# Side-chain swaps in a minibinder against a Rhizobium SixA phosphatase

The target is a SixA phosphatase family protein from Rhizobium.

Target sequence: MQTTLPTVSRLFLLRHAQSAWPKPGERDFDRQLDTIGRAEAERIGRAAAGMDLSPTLLVCSTAERCKQTAAAFMAAMEHAPDVSLDPDLYSAGPDHYMAICQAVASGSSVMIVGHNPMIEEAFNRLAGARVASSHIPAGFPTAGLAAFTRSGDEPWRLETLLTP

Starting binder: MTDDEIRERFARILEEAGRFNQRKRELLKASGGKPTPESRRRFERYLEAFARWAREVARFVEEIERHFPPGDPVGAELLDELKRHAQF

All structures and binding changes described here are computed predictions, and none has been checked by experiment.

## Mutant 1: R40→N/A58→M

Both swaps lie in the binder's second helix. R40 forms a salt bridge with target D88 and touches A92, while A58 rests on target W21 and P22. The predicted consequence is severely impaired binding.

The model cannot place this mutant with confidence, so neither swap can be singled out. The starting binder remains the reference, the best design so far, on which each mutant is built.

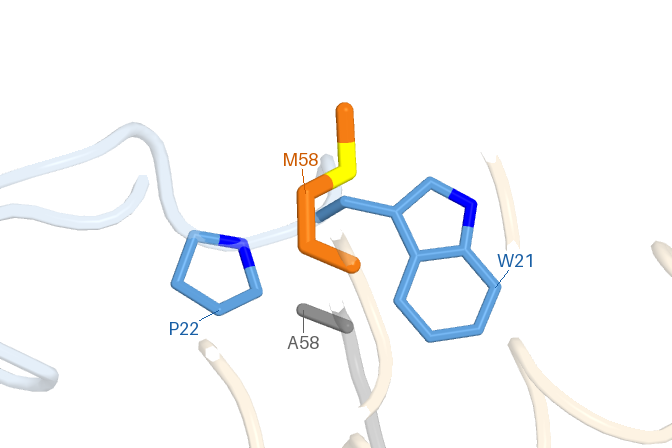
A58→M beside target W21 and P22, with the old side chain gray, the new one orange and target residues blue. In every panel, a dashed line is a polar contact in that particular model; a bond that most other predictions lack is treated as absent in the text.

## Mutant 2: R40→Q

Here only the arginine paired with target D88 changes. According to the model, this greatly impairs recognition of the target.

Q40 finds no stable partner, and the binder shifts, its L28 leaving target P94 and E121 for M118. Losing the positive charge may contribute, though arginine could also support the binder's own structure.

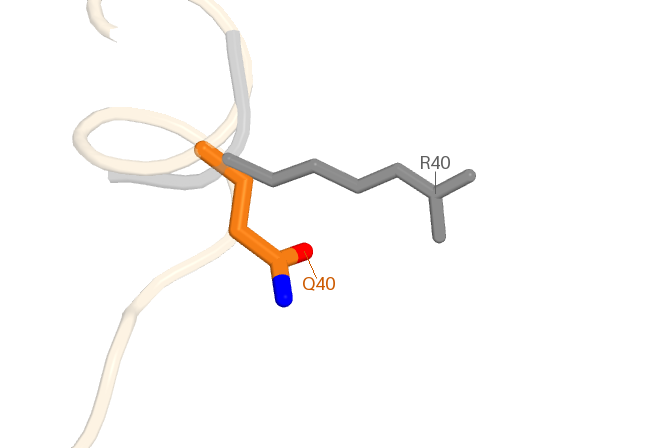
R40→Q, with the old binder overlaid on the new pose and no target residue near enough to draw.

## Mutant 3: F88→N

The binder's terminal F88 lies against target Y90 and hydrogen-bonds through its backbone to H16. If we introduce asparagine, we see tighter predicted binding.

N88 hydrogen-bonds to target R65 and makes backbone bonds with R15 and N116. Next door, binder A86 gains a backbone bond to target R31. This arginine-rich site probably suits a small polar residue better than an aromatic ring. F88→N joins the reference.

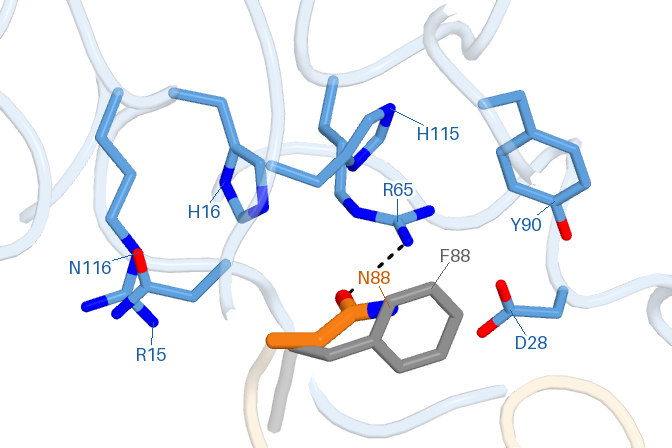
F88→N among target R15, H16, D28, R65, Y90, H115 and N116.

## Mutant 4: F43→Y/R55→N

In the second helix, F43 covers target G93 and P94, and R55 leans on target P22. Compared with the reference, the mutant shows a loss of predicted affinity.

Y43 sits against target S91 instead, while N55 keeps P22 and hydrogen-bonds to its backbone. The added hydroxyl may displace the ring from a useful nonpolar contact, but the swaps are not separated.

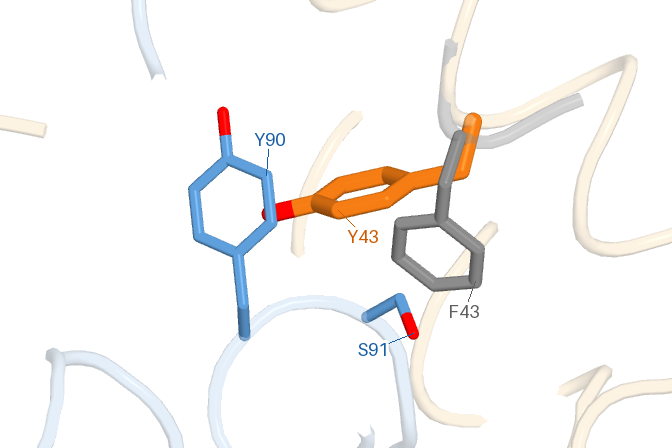
F43→Y near target Y90 and S91, with the old binder overlaid on the new pose.

## Mutant 5: L47→V/A58→W

Binder L47 touches target S91 and M118, and A58 faces target W21 and P22. This variant is modelled as a worse binder than the reference.

V47 trades M118 for Y90. W58 spreads across target W21 through P24, yet binder K83 loses its hold on target Q18 and S19. Added bulk may gain contacts locally while unseating the neighboring helix.

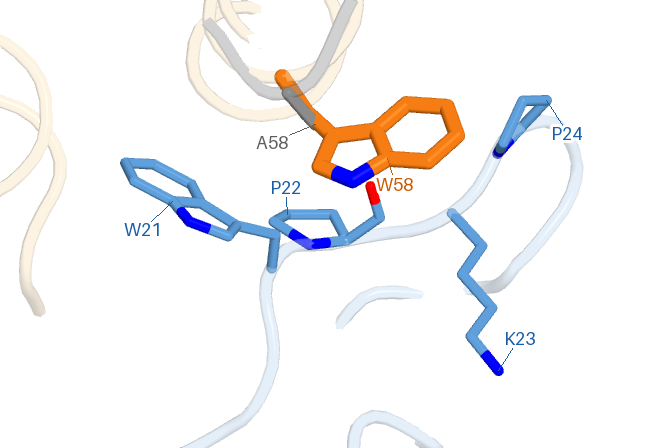
A58→W beside target W21, P22, K23 and P24.

## Mutant 6: G32→R/A58→V

G32, in the loop after the first helix, bonds through its backbone to target D95; A58 lies on target W21 and P22. The computed effect is a large drop in binding.

Both new residues keep those partners, so their own contacts do not explain it. Arginine may strain a turn suited to glycine, or branched valine may fit the helix poorly.

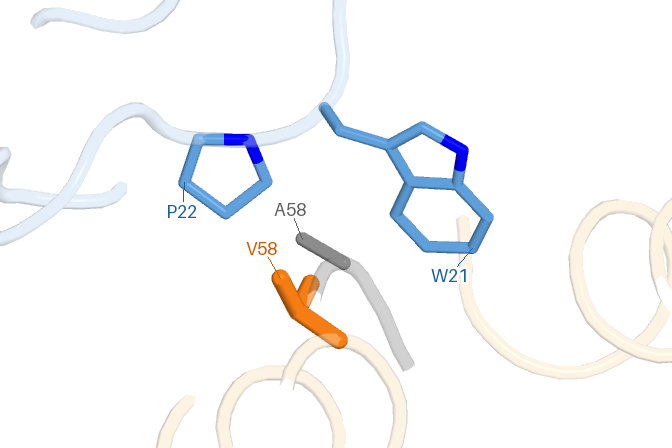
A58→V against target W21 and P22.

## Mutant 7: S31→A/A58→G

S31, ending the first helix, hydrogen-bonds to target R125, and A58 offers its methyl group to target W21 and P22. The model expects much poorer recognition.

A31 only grazes the target, G58 scarcely reaches W21, and binder N88 loses its bond to target R65. Glycine removes packing surface and tends to destabilize helices, which makes it a plausible cause, though an unproven one.

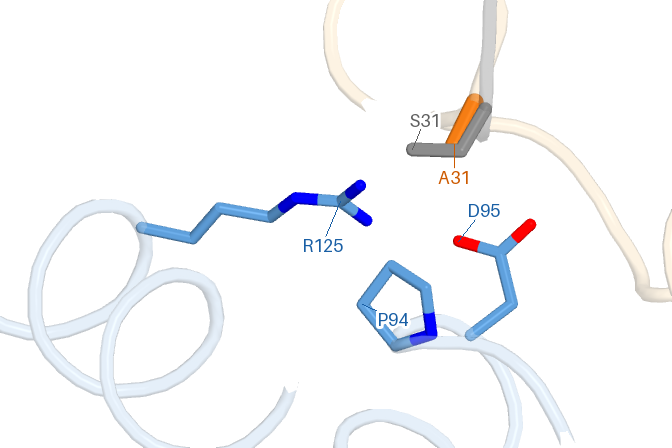
S31→A near target P94, D95 and R125.

## Mutant 8: K29→M/A51→T

K29, in the first helix, has no lasting target contact, while A51, in the second, touches target D28. With both swapped, we see tighter predicted binding.

M29 settles on target P94 and T51 on target P22. The pose shifts: binder L28 moves from target P94 and E121 to S91 and P117, K24 bonds to the backbone of target N116, and S31 releases target R125. Proline rings offer nonpolar surface that could suit both methionine and threonine's methyl group. The two swaps enter the reference together, their separate contributions unknown.

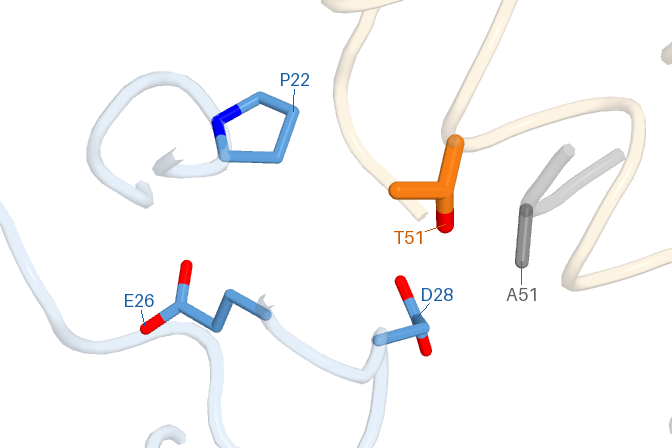
A51→T near target P22, E26 and D28.

## Mutant 9: A54→M/K83→R

Binder A54 touches target P22. K83, in the third helix, lies along target Q18 and W21, bonds to the S19 backbone and forms a salt bridge with D34. Relative to the reference, the mutant loses predicted affinity.

M54 extends to target R31, while R83 keeps the packing but neither polar link. Binder K34 also leaves target D88 and H96. The broken links need not be the cause, since methionine's bulk could disturb the fit.

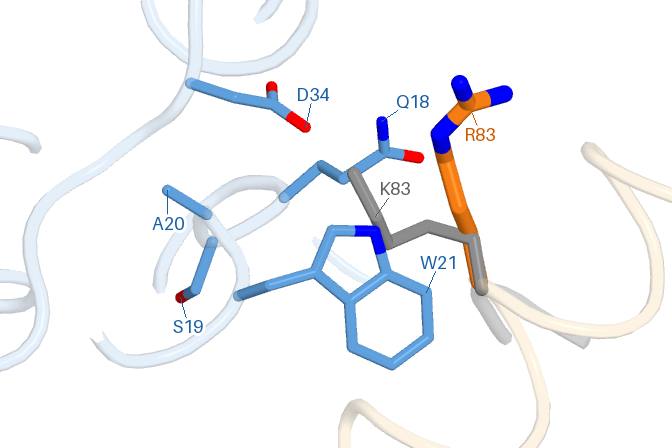
K83→R beside target Q18, S19, A20, W21 and D34.

## Mutant 10: S31→A/K83→R

Binder S31 now bonds to the backbone of target G93, and K83 holds target Q18, S19, W21 and D34. The variant is predicted to bind about as well as the reference.

A31 makes only glancing contact, and R83 again lacks lysine's polar links. Those bonds appear dispensable, which points suspicion toward A54→M in mutant 9. The reference is unchanged.

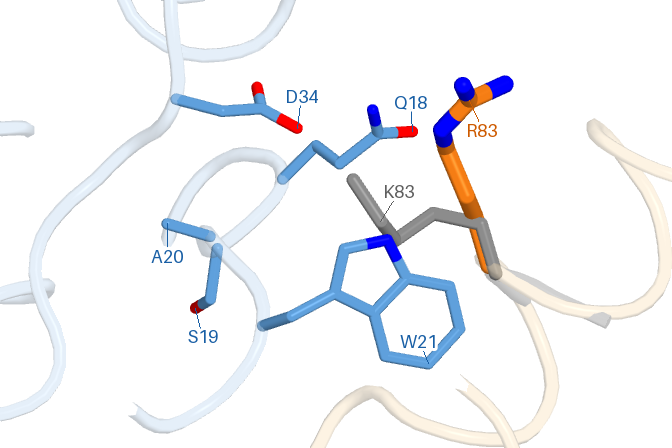
K83→R with target Q18 through W21 and D34.

## Mutant 11: R40→Q/V74→E

In the current pose, binder R40 merely brushes target D88 and S91, and V74, in the third helix, has no stable target contact. The modelled result is a severe impairment of binding.

Q40 touches target A92, and E74 still has no partner. Binder L28 and S31 slip back to their starting contacts. R40 has no salt bridge with the target to lose here, so the cause may lie within the binder, at either position.

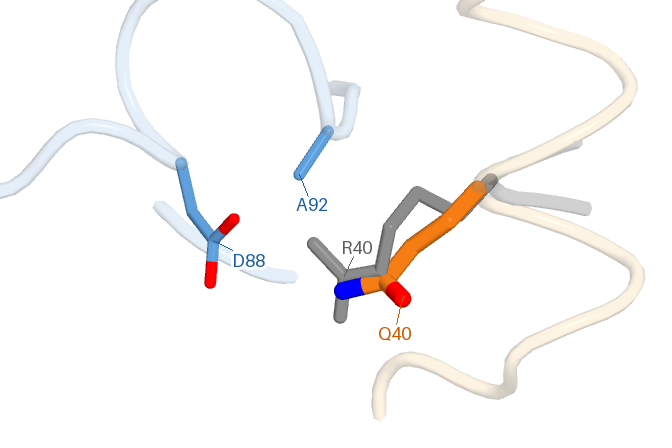
R40→Q near target D88 and A92, with the old binder overlaid on the new pose.

## Mutant 12: A54→M/A58→G

These binder alanines, one turn apart, touch target P22 and W21 respectively. By the model's account, the swaps greatly weaken recognition.

M54 again reaches target R31, G58 nearly loses W21, and the first helix returns toward its earlier contacts. This face probably favors small, helix-forming side chains, although both swaps could contribute.

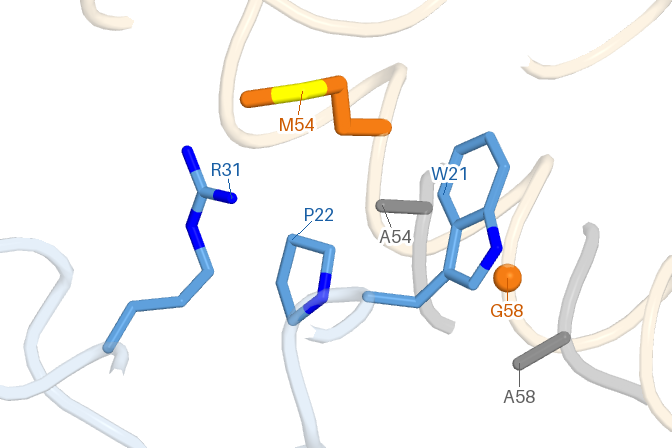
A54→M/A58→G near target W21, P22 and R31.

## Mutant 13: V57→A

Binder V57 also presses on target W21. If we shorten it to alanine, predicted binding holds steady.

A57 still reaches the tryptophan, so a methyl group apparently suffices. The reference keeps valine.

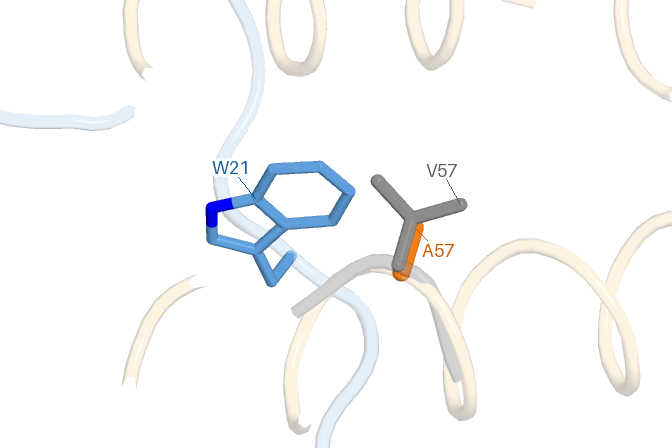
V57→A against target W21.

## Mutant 14: K24→E/L47→I

K24, in the first helix, rests on target P117 and bonds to the N116 backbone; L47 touches target D28 and Y90. Against the reference, the mutant shows lower computed affinity.

E24 loses the hydrogen bond, I47 loses Y90, and binder G32 and G33 release the target backbone. Glutamate cannot donate a hydrogen bond as lysine does, and isoleucine branches closer to the backbone. Either difference could matter.

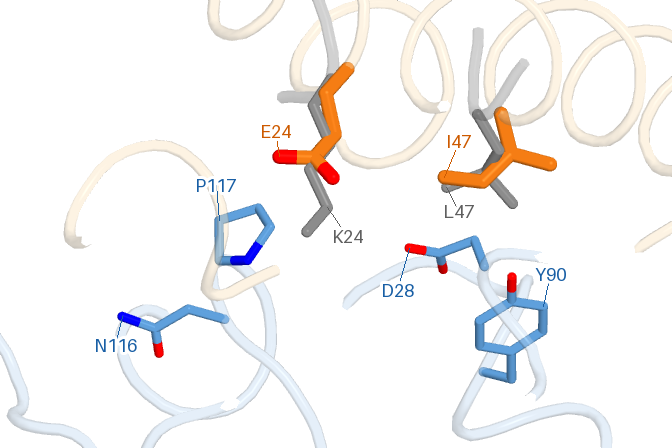
K24→E/L47→I with target D28, Y90, N116 and P117.

## Mutant 15: S31→H

This swap replaces the serine bonded to the backbone of target G93. The variant is modelled as roughly the reference's equal.

H31 only skims G93. As in mutant 10, the serine's bond seems to add little, and the reference stands.

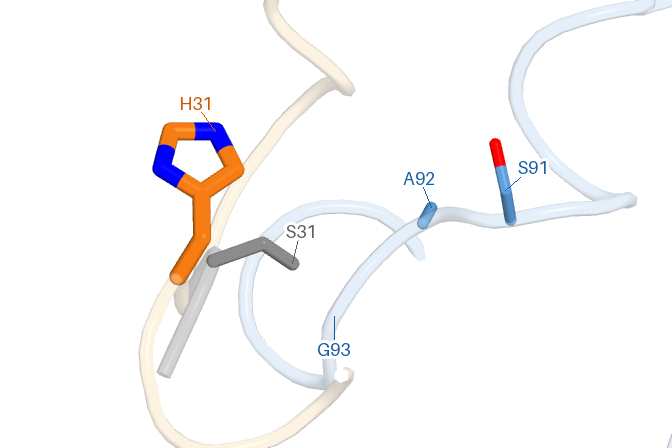
S31→H near target S91, A92 and G93.

## Mutant 16: E15→A

E15, in the first helix, has no persistent target contact. The swap has no appreciable effect on predicted binding.

A15 is equally detached, as fits a position outside the interface. The swap is not retained.

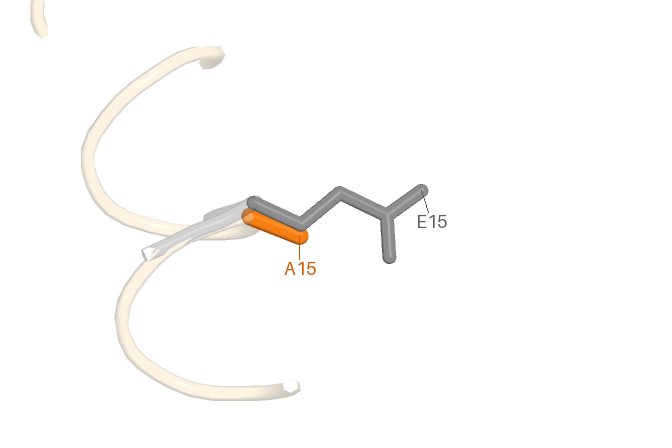
E15→A, with no target residue near enough to draw.

## Mutant 17: R55→D

Binder R55 lies across target P22 and P24. The model predicts that aspartate sharply impairs recognition.

D55 keeps P24 and bonds to the backbone of target G25, but loses P22. Binder K24, P35 and L47 also lose contacts. A short, charged side chain probably covers prolines poorly, and nearby target E26 may repel it.

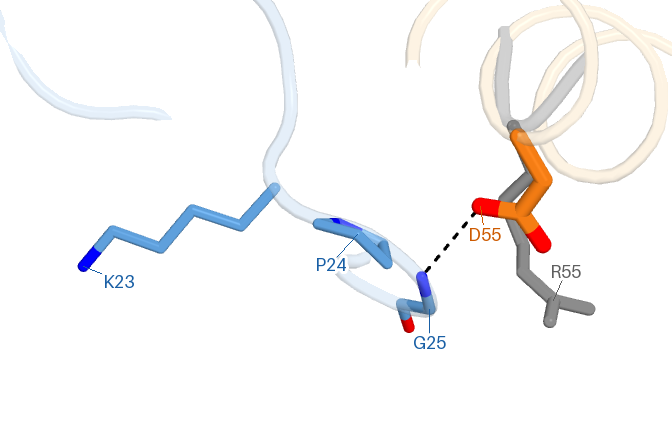
R55→D near target K23, P24 and G25, with the old binder overlaid on the new pose.

## Mutant 18: R55→V

The same arginine, spanning target P22 and P24, now becomes valine. With this swap we see essentially steady predicted binding.

V55 keeps both prolines. Taken with mutant 17, this suggests that the site needs nonpolar surface more than positive charge. The reference retains arginine.

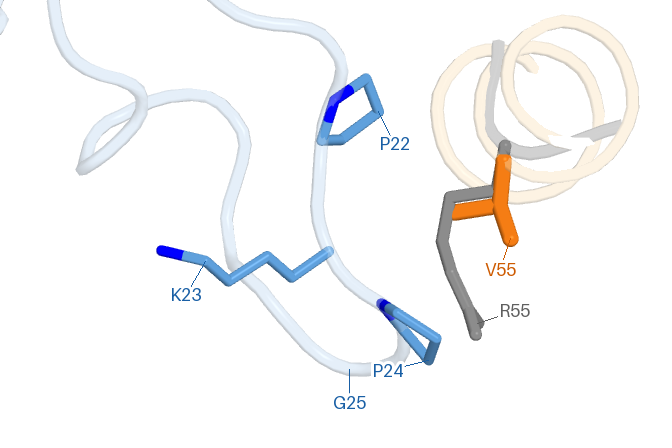
R55→V beside target P22, K23, P24 and G25.

## What the target wants from a binder

The best design carries K29→M/A51→T/F88→N. It has a confidently modelled interface and is predicted to bind far better than the starting binder.

Final binder: MTDDEIRERFARILEEAGRFNQRKRELLMASGGKPTPESRRRFERYLEAFTRWAREVARFVEEIERHFPPGDPVGAELLDELKRHAQN

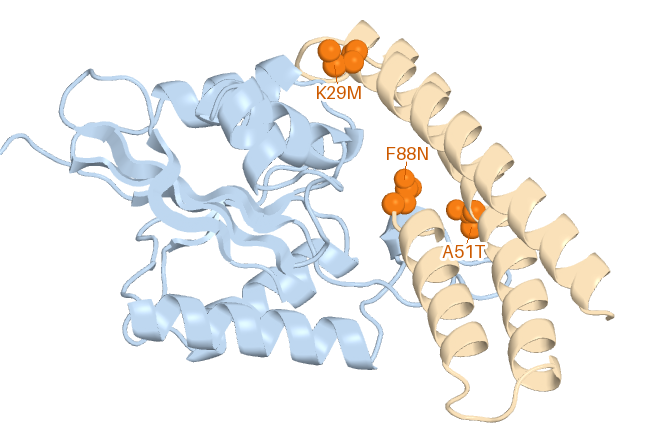
The final complex, with the target pale blue, the binder pale orange and side chains that differ from the start as orange spheres.

The predictions favor nonpolar cover for the target's exposed rings. Binder V57, A58, V61, K83 and A86 surround target W21, while T51, A54 and R55 cover target P22. Alanine serves at 57 and valine at 55. Alanine looks safest at 54 and 58, where every replacement fares worse, though always alongside another swap.

Across the interface, binder K24, R25 and L28 hold target P117, M29 covers target P94, and F43 and L47 meet target S91 and Y90. The models support keeping these, along with the G32–G33 loop that bonds to the target backbone. At binder position 88, they prefer small, polar asparagine to phenylalanine, in the final pose bonding to target D28 and R65.

Binder positions 15 and 31 appear tolerant, as does arginine at 83. The clearest swaps to avoid are R55→D and R40→Q, each predicted to be very costly on its own.